The site on this DUF2147 domain-containing protein poses a problem of mixed chemistry. Its strands and loops offer nonpolar side chains, glycines and backbone polar groups, with charged residues close by. A minibinder has to cover the greasy parts without stranding polar groups away from water.

Target sequence: MMIKKMTLLLLLIGSFQMQSQTVFGKWKTIDDKTGQAKSIVEVYENSGKVYGEVIEIIDPSRRNRKCEKCEGLDKNKPVLGLVIIKGLKKEDDEYNGGKILDPETGNIYKCFIKLAGKDKLEVRGYMGFSLIGRSQTWIRVK

Starting binder, 65 residues: QILKFNYPEEELEEKKVMLAALLAAMAKNLKEKGAPDDSEEMKAYEKMKSEFEDFVEQFEKMKKQ

The predicted pose of the binder on its target:
């Protein structure tokens, strides 16, 4: 009886895993108007820098849209697969020093991201000074 | 828009004018004090100047939209 109870407890403990609290992973972006997810952005590290790529667009009617107002290498790229966060580096409790691209306007802003709880990501785009900007909260995909 | 910057253009223009004036005053003060190029005061000024230049660049691009 005691051995069976310990075996059950070990199985329950083995099934419970603490998720790593990092900025890396998949994040839902939220439509301000509807409160619903618009897209999924994957945040990842490559060669010491942090990036964010649009890996899913929820609305089927928007999946073939291109970054028509983008400049340079991103001009007319499909929004699906577009790297919209580029070149962040870790500094204390945030990743900063990089840029975020708005695919609808083609505008590029300075950017930082940081965790706002284990399942929420603050993403801030700003113009020169971090106080001249706007933040969004993205929600972790589990 | 992923990031809706809901700043009226007039407000951003006012910020530009104020920040430009502040930077000019800081530069004048540092010159009058003879602040070394590697002083903490000069580093803070150069950082703020760089941030202002980036603000102006982004503001001008936004106005073309």
């Amino acid at each position: 009886m005691m051995i069976k109870k310990m075996t059950l407890l070990l199985l329950l403990i083995g099934s419970f895993q603490m998720q790593s609290q990092t900025v890396f992973g998949k994040w839902k972006t939220i439509d301000d108007k509807t409160g619903q997810a618009k897209s999924i952005v994957e945040v990842y590290e490559n060669s010491g820098k942090v990036y964010g790529e649009v890996i899913e667009i929820i609305d089927p009617s928007r999946r073939n849209r291109k970054c028509e107002k983008c400049e340079g290498l991103d001009k007319n790229k499909p929004v699906l697969g577009l790297v919209i966060i580029k070149g962040l580096k870790k500094e204390d409790d945030e990743y900063n020093g990089g840029k975020i691209l708005d695919p609808e306007t083609g505008n590029i802003y300075k950017c930082f991201i940081k965790l706002a709880g284990k399942d929420k990501l603050e993403v801030r785009g700003y113009m020169g000074f971090s106080l001249i900007g706007r933040s969004q909260t993205w929600i972790r995909v589990k | 828009q992923i990031l809706k910057f809901n700043y009226p253009e007039e407000e951003l223009e006012e910020k530009k004018v104020m920040l430009a004036a502040l930077l000019a005053a800081m530069a004048k003060n540092l010159k009058e004090k003879g602040a070394p190029d590697d002083s903490e005061e000069m580093k803070a000024y150069e950082k703020m100047k760089s941030e202002f230049e980036d603000f102006v660049e982004q503001f001008e691009k936004m106005k073309k939209q």

The binder meets the site with an N-terminal loop and two helices. Every structure and binding effect here is a computational prediction, and none is a laboratory measurement. Each mutant is built on the current lead, initially the starting design, and compared with it.

The first mutant is p.Glu51Phe, in the binder's second helix, where the glutamate rests on target Gly128 and Phe129. It is predicted to associate less readily than the current lead and is set aside. No reliable pose emerges, so the contacts offer no explanation, though this position may prefer a side chain at ease in water.

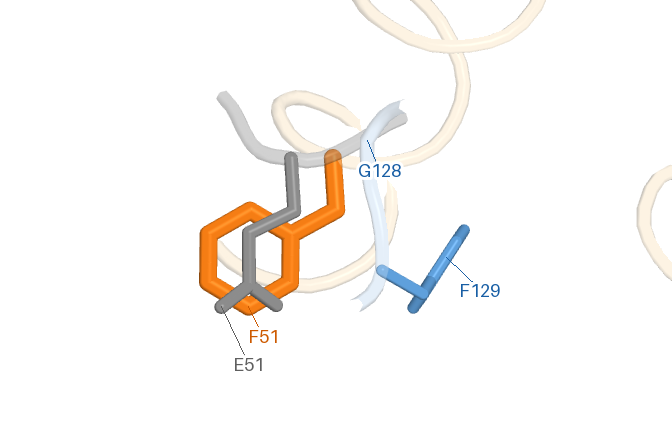
The p.Glu51Phe change beside target Gly128 and Phe129, with the old side chain gray, the new one orange and target residues blue. Throughout, dashed lines are the polar contacts of just the one model drawn; the text goes by what most predictions agree on, which may be fewer bonds.

Further along that helix, p.Gln58Leu replaces a glutamine that touches target Met127 and hydrogen-bonds to the backbone of Ile108. This sequence is predicted to bind more tightly and becomes the current lead. Leucine gives up the hydrogen bond but lies against both Tyr109 and Met127, suggesting that nonpolar cover is worth more here.

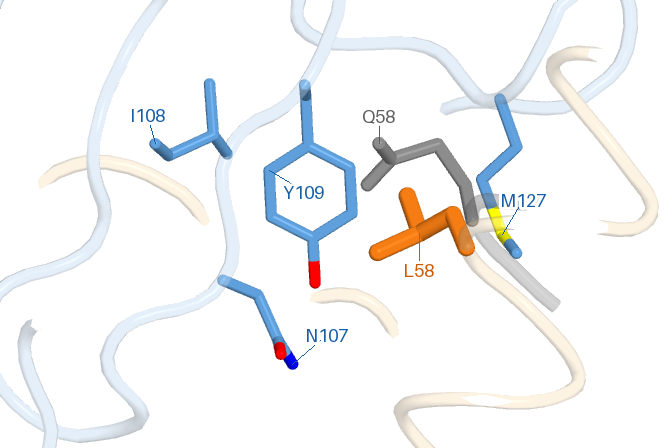
The p.Gln58Leu change with target Asn107, Ile108, Tyr109 and Met127.

In p.Gln1Asp + p.Glu51Asp, the N-terminal glutamine only grazes target Lys38, while the glutamate sits on Gly128 and Phe129. The mutant is modelled as an about equally effective binder and is not kept. Asp1 gains a salt bridge and a backbone hydrogen bond with Lys38 and touches Glu104; Asp51 keeps the old contacts and pairs with target Lys110. Water may compete too well for these ion pairs to pay.

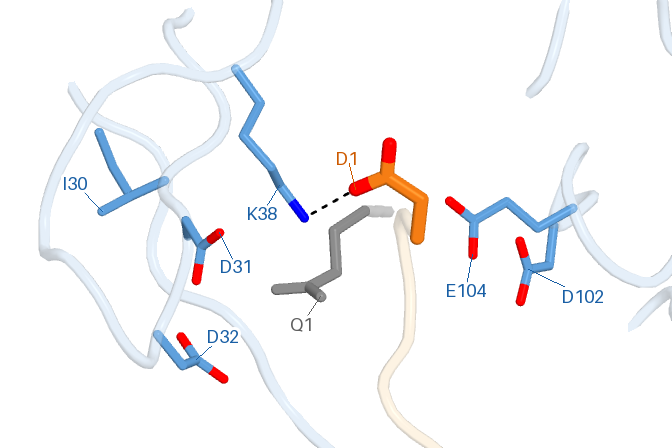
The p.Gln1Asp change near target Asp32, Lys38, Asp102 and Glu104.

With p.Leu3Asn, the binder's loop loses a leucine that leans on target Ile100. Versus the current lead, the mutant is predicted to bind about equally well, and the leucine stays. Asparagine touches target Gln136 instead, so one contact perhaps substitutes for the other.

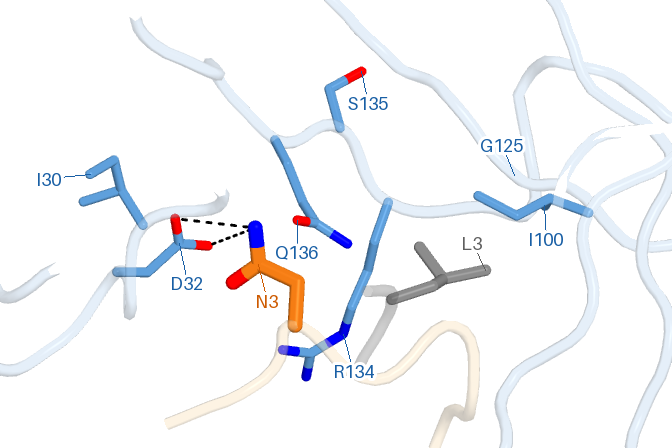
The p.Leu3Asn change among target Ile100, Gly125, Arg134 and Gln136.

The mutant p.Leu12Tyr + p.Met62Asn alters one residue in each helix, both in contact with target Met127. The prediction is that it greatly weakens binding, and it is dropped. There is no dependable pose to inspect. Disturbing the nonpolar surroundings of Met127 is a plausible cause, but neither change can be singled out.

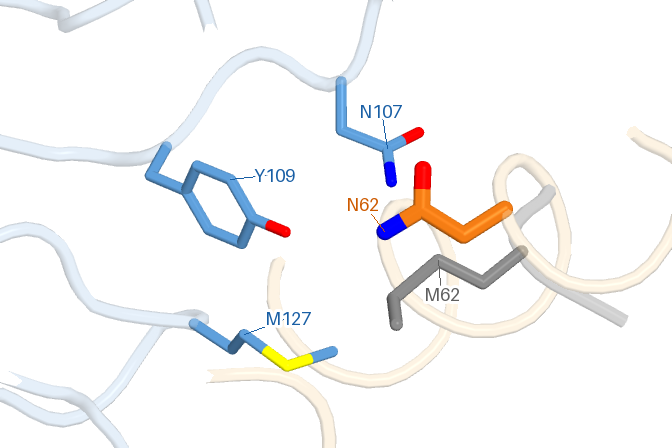
The p.Met62Asn change, overlaid on the earlier design's pose, with target Asn107, Tyr109 and Met127.

In the second helix, p.Phe55His exchanges a ring that spans target Met127, Phe129 and Ile132. The mutant is predicted to associate far less readily, so phenylalanine remains. Its pose is uncertain, but histidine is smaller and more polar, and probably suits this greasy patch poorly.

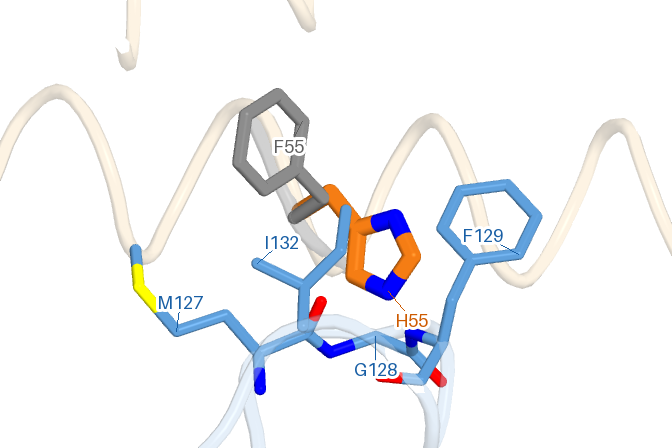
The p.Phe55His change, overlaid on the earlier design's pose, with target Met127, Gly128, Phe129 and Ile132.

Both changes in p.Ile2Ala + p.Tyr7Ile fall in the binder's loop. Ile2 brushes target Thr29, Ser39, Ile84 and Gln136, and Tyr7 rests on Ile132. This sequence binds with essentially unchanged predicted tightness and is not adopted. Ala2 just reaches Lys38, while Ile7 contacts Ile132 and Gly133. Either both changes matter little or their effects cancel.

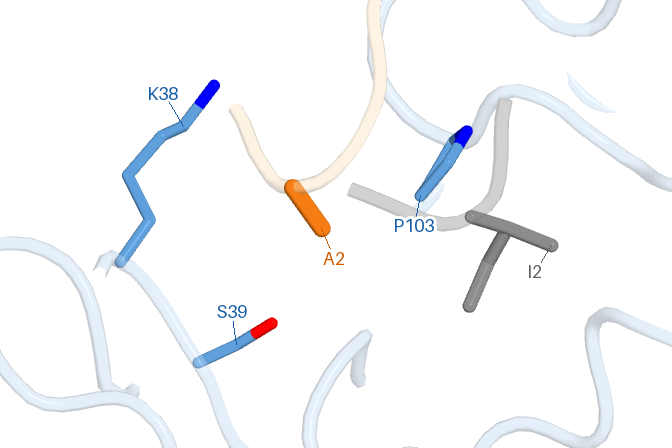
The p.Ile2Ala change, with the old binder overlaid on the new pose, near target Lys38, Ser39 and Pro103.

On its own, p.Glu51Asp shortens the acidic side chain lying on target Gly128 and Phe129. It is computed to be about as effective as the current lead, which stands. Aspartate retains those contacts and again pairs with Lys110, and binder Lys61 gains a hydrogen bond to the backbone of target Gly106. These added polar contacts seem to repay little more than the cost of shedding water.

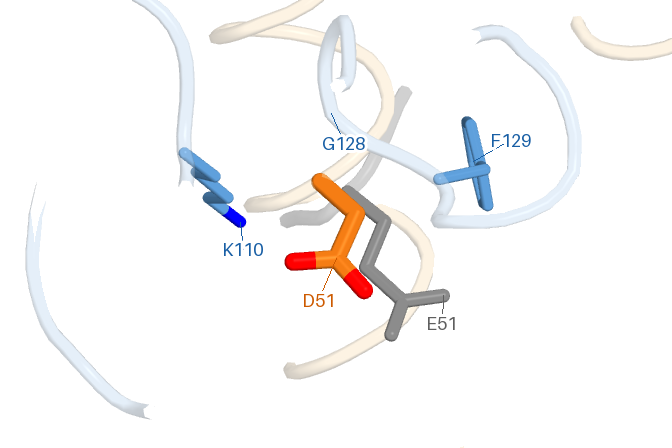
The p.Glu51Asp change with target Lys110, Gly128 and Phe129.

The mutant p.Leu3Val + p.Phe55Leu shrinks the leucine on target Ile100 and the phenylalanine on Met127, Phe129 and Ile132. Versus the current lead, it is predicted to bind far worse and is discarded. No trustworthy pose results. The earlier single changes make position 55 the likelier cause, though this pair cannot establish that.

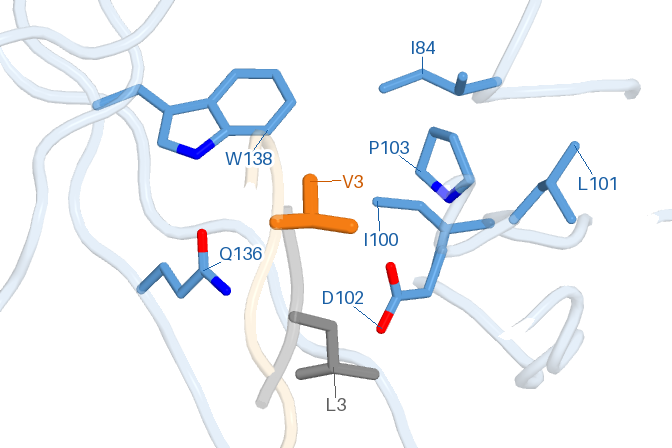
The p.Leu3Val change near target Ile84, Ile100, Asp102, Gln136 and Trp138.

Back in the loop, p.Tyr7Phe removes the hydroxyl from a ring that touches target Ile132. The expectation is that it strengthens binding, and it becomes the current lead. The ring now lies against Tyr109, Met127, Gly133 and Arg134. Without a hydroxyl needing a partner, it can presumably settle into a more enclosed spot.

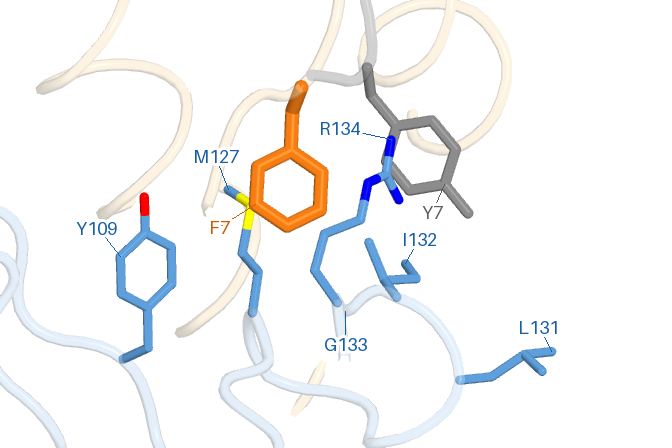
The p.Tyr7Phe change with target Tyr109, Met127, Ile132, Gly133 and Arg134.

In the first helix, p.Lys28Ala trims a lysine with no lasting target contact. The mutant is predicted to associate about as readily as the current lead and is not kept. Alanine makes no steady contact either, as fits a position outside the interface.

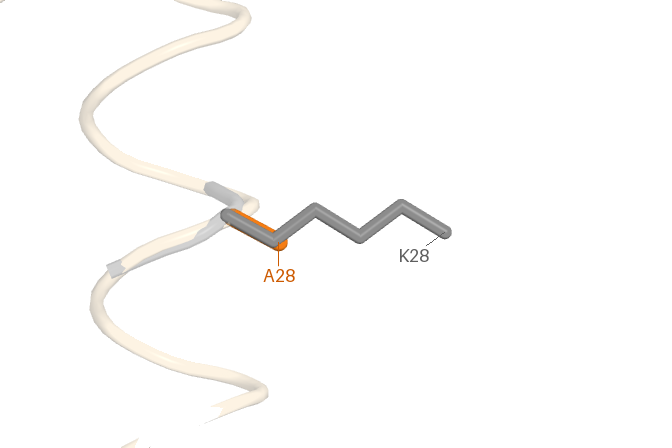
The p.Lys28Ala change, with no target residue close enough to draw.

The change p.Asn6Trp replaces a loop residue that makes a backbone hydrogen bond with target Arg134. This sequence is predicted to bind more loosely, so asparagine stays. Tryptophan only skims Arg134, the hydrogen bond is gone, and binder Leu3 loses touch with target Asp102. The bulky ring may shift the loop out of place.

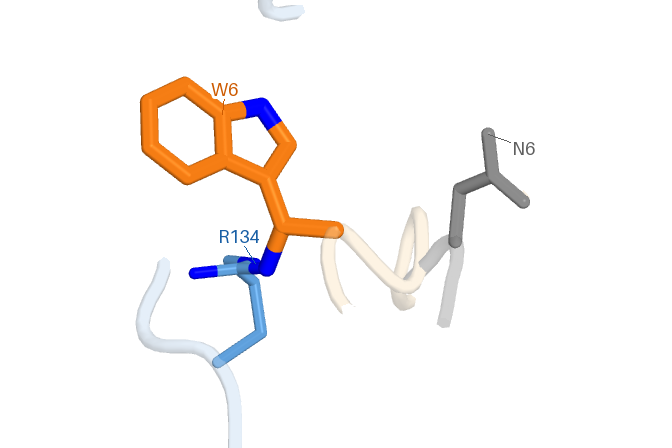
The p.Asn6Trp change, with the old binder overlaid on the new pose, beside target Arg134.

In p.Ile2Tyr + p.Leu12Ala, the isoleucine now sits on target Thr29, Ser39 and Val54, and the leucine on Met127. The mutant is modelled as a much weaker binder and is set aside. Tyr2 lies on Val79 and Pro103, Ala12 has no steady contact, and binder Phe7 loses target Tyr109. Contacts gained by binder Phe5 and Asn6 evidently do not compensate. Uncovering Met127 may contribute, but the tyrosine could too.

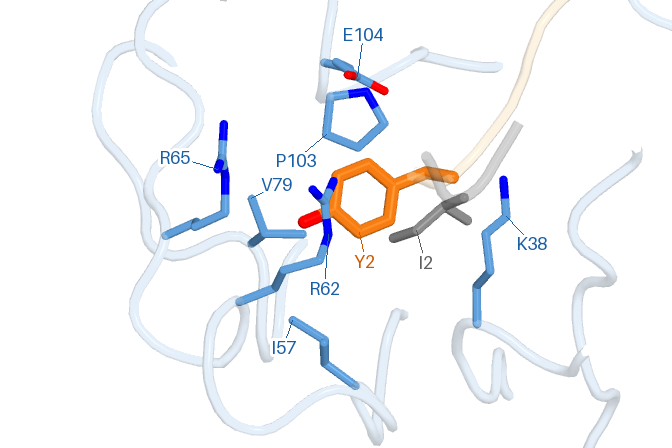
The p.Ile2Tyr change near target Lys38, Ile57, Val79 and Pro103.

The mutant p.Lys4Gly + p.Glu51Arg removes a loop lysine that touches target Asp32 and forms a salt bridge with it, and reverses the charge lying on Gly128 and Phe129. It is predicted to bind better, and both changes pass into the current lead. Gly4 grazes Asp102, and Arg51 keeps the glutamate's contacts. Binder Leu3 gains a backbone hydrogen bond with target Gln136, which Phe5 now also touches, while some packing is lost, including binder Phe55 on Phe129. Glycine may let the loop reseat, or arginine may suit the helix position; the effects cannot be separated.

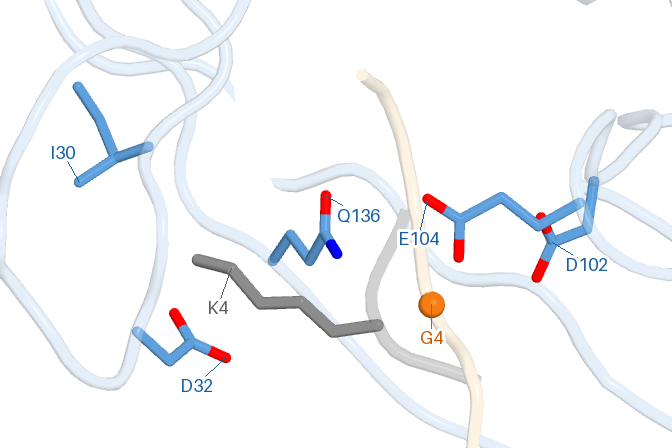
The p.Lys4Gly change near target Asp32, Asp102, Glu104 and Gln136.

With p.Phe7Trp + p.Phe55Met, two rings change: Phe7 lies on target Tyr109, Met127, Gly133 and Arg134, and Phe55 on Met127 and Ile132. The prediction is a large weakening of binding, and the mutant is dropped. Trp7 keeps those neighbours, adds Gly125 and hydrogen-bonds to Tyr109, while Met55 keeps the same partners. The contacts do not readily explain this, although binder Phe5 losing Gly125 hints at crowding.

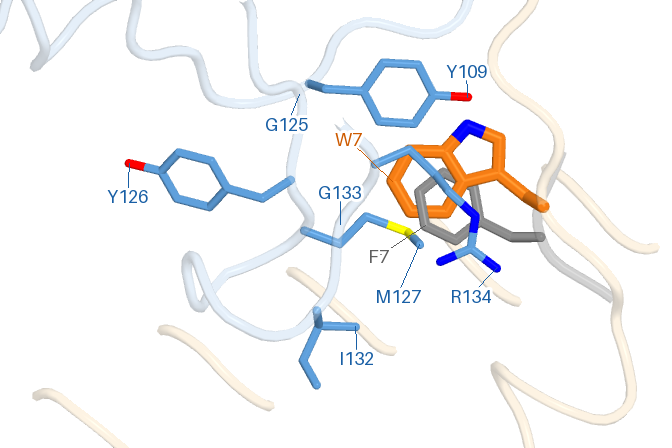
The p.Phe7Trp change with target Tyr109, Gly125, Met127, Gly133 and Arg134.

Alone, p.Phe55Met puts a flexible chain in place of the ring on target Met127 and Ile132. This mutant is predicted to associate less readily, and phenylalanine is retained. Methionine touches the same residues, so a rigid, flat ring probably fits them better. The loss is smaller than in the preceding pair, implying that Trp7 adds a penalty there.

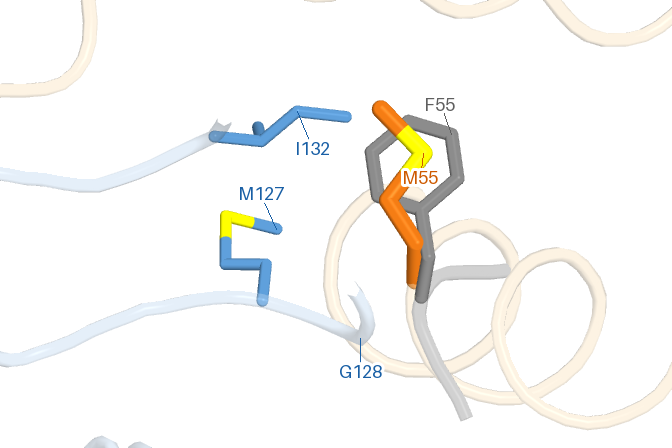
The p.Phe55Met change with target Met127, Gly128 and Ile132.

The best design overall carries p.Lys4Gly + p.Tyr7Phe + p.Glu51Arg + p.Gln58Leu. It is predicted to bind far better than the start, with a confidently modelled interface.

Final sequence: QILGFNFPEEELEEKKVMLAALLAAMAKNLKEKGAPDDSEEMKAYEKMKSRFEDFVELFEKMKKQ

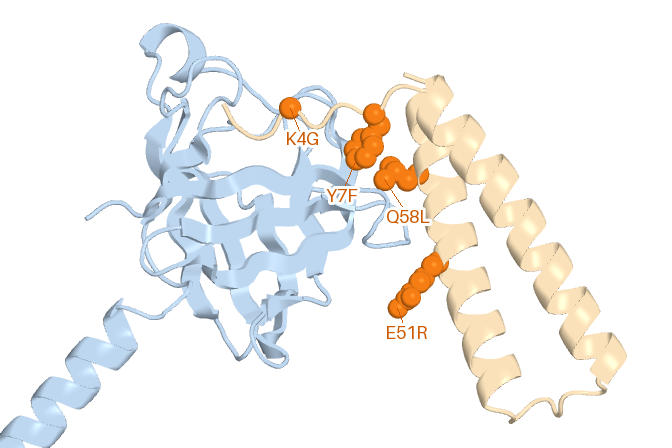
The final complex, with the target pale blue, the binder pale orange and side chains that differ from the start as orange spheres.

The predictions favor nonpolar cover around target Tyr109, Met127 and Ile132. The clearest preferences are phenylalanine at binder positions 7 and 55 and leucine at 58. Binder Leu12 and Met62 also contact Met127 and seem worth preserving, though neither is changed alone. In the model, binder Phe5 lies on target Tyr109 and Gly125, and binder Leu19 and Phe52 cover target Phe129, but these positions go untested.

The binder's loop appears to need its backbone hydrogen bonds, from Leu3 to target Gln136 and from Asn6 to target Arg134. Position 3 tolerates asparagine, and position 51 accepts either charge, with arginine favored only in company with Gly4. Extra salt bridges bring no clear predicted gain. The predictions argue against phenylalanine at 51, tryptophan at 6 and probably at 7, and trading the ring at 55 for a polar or flexible side chain.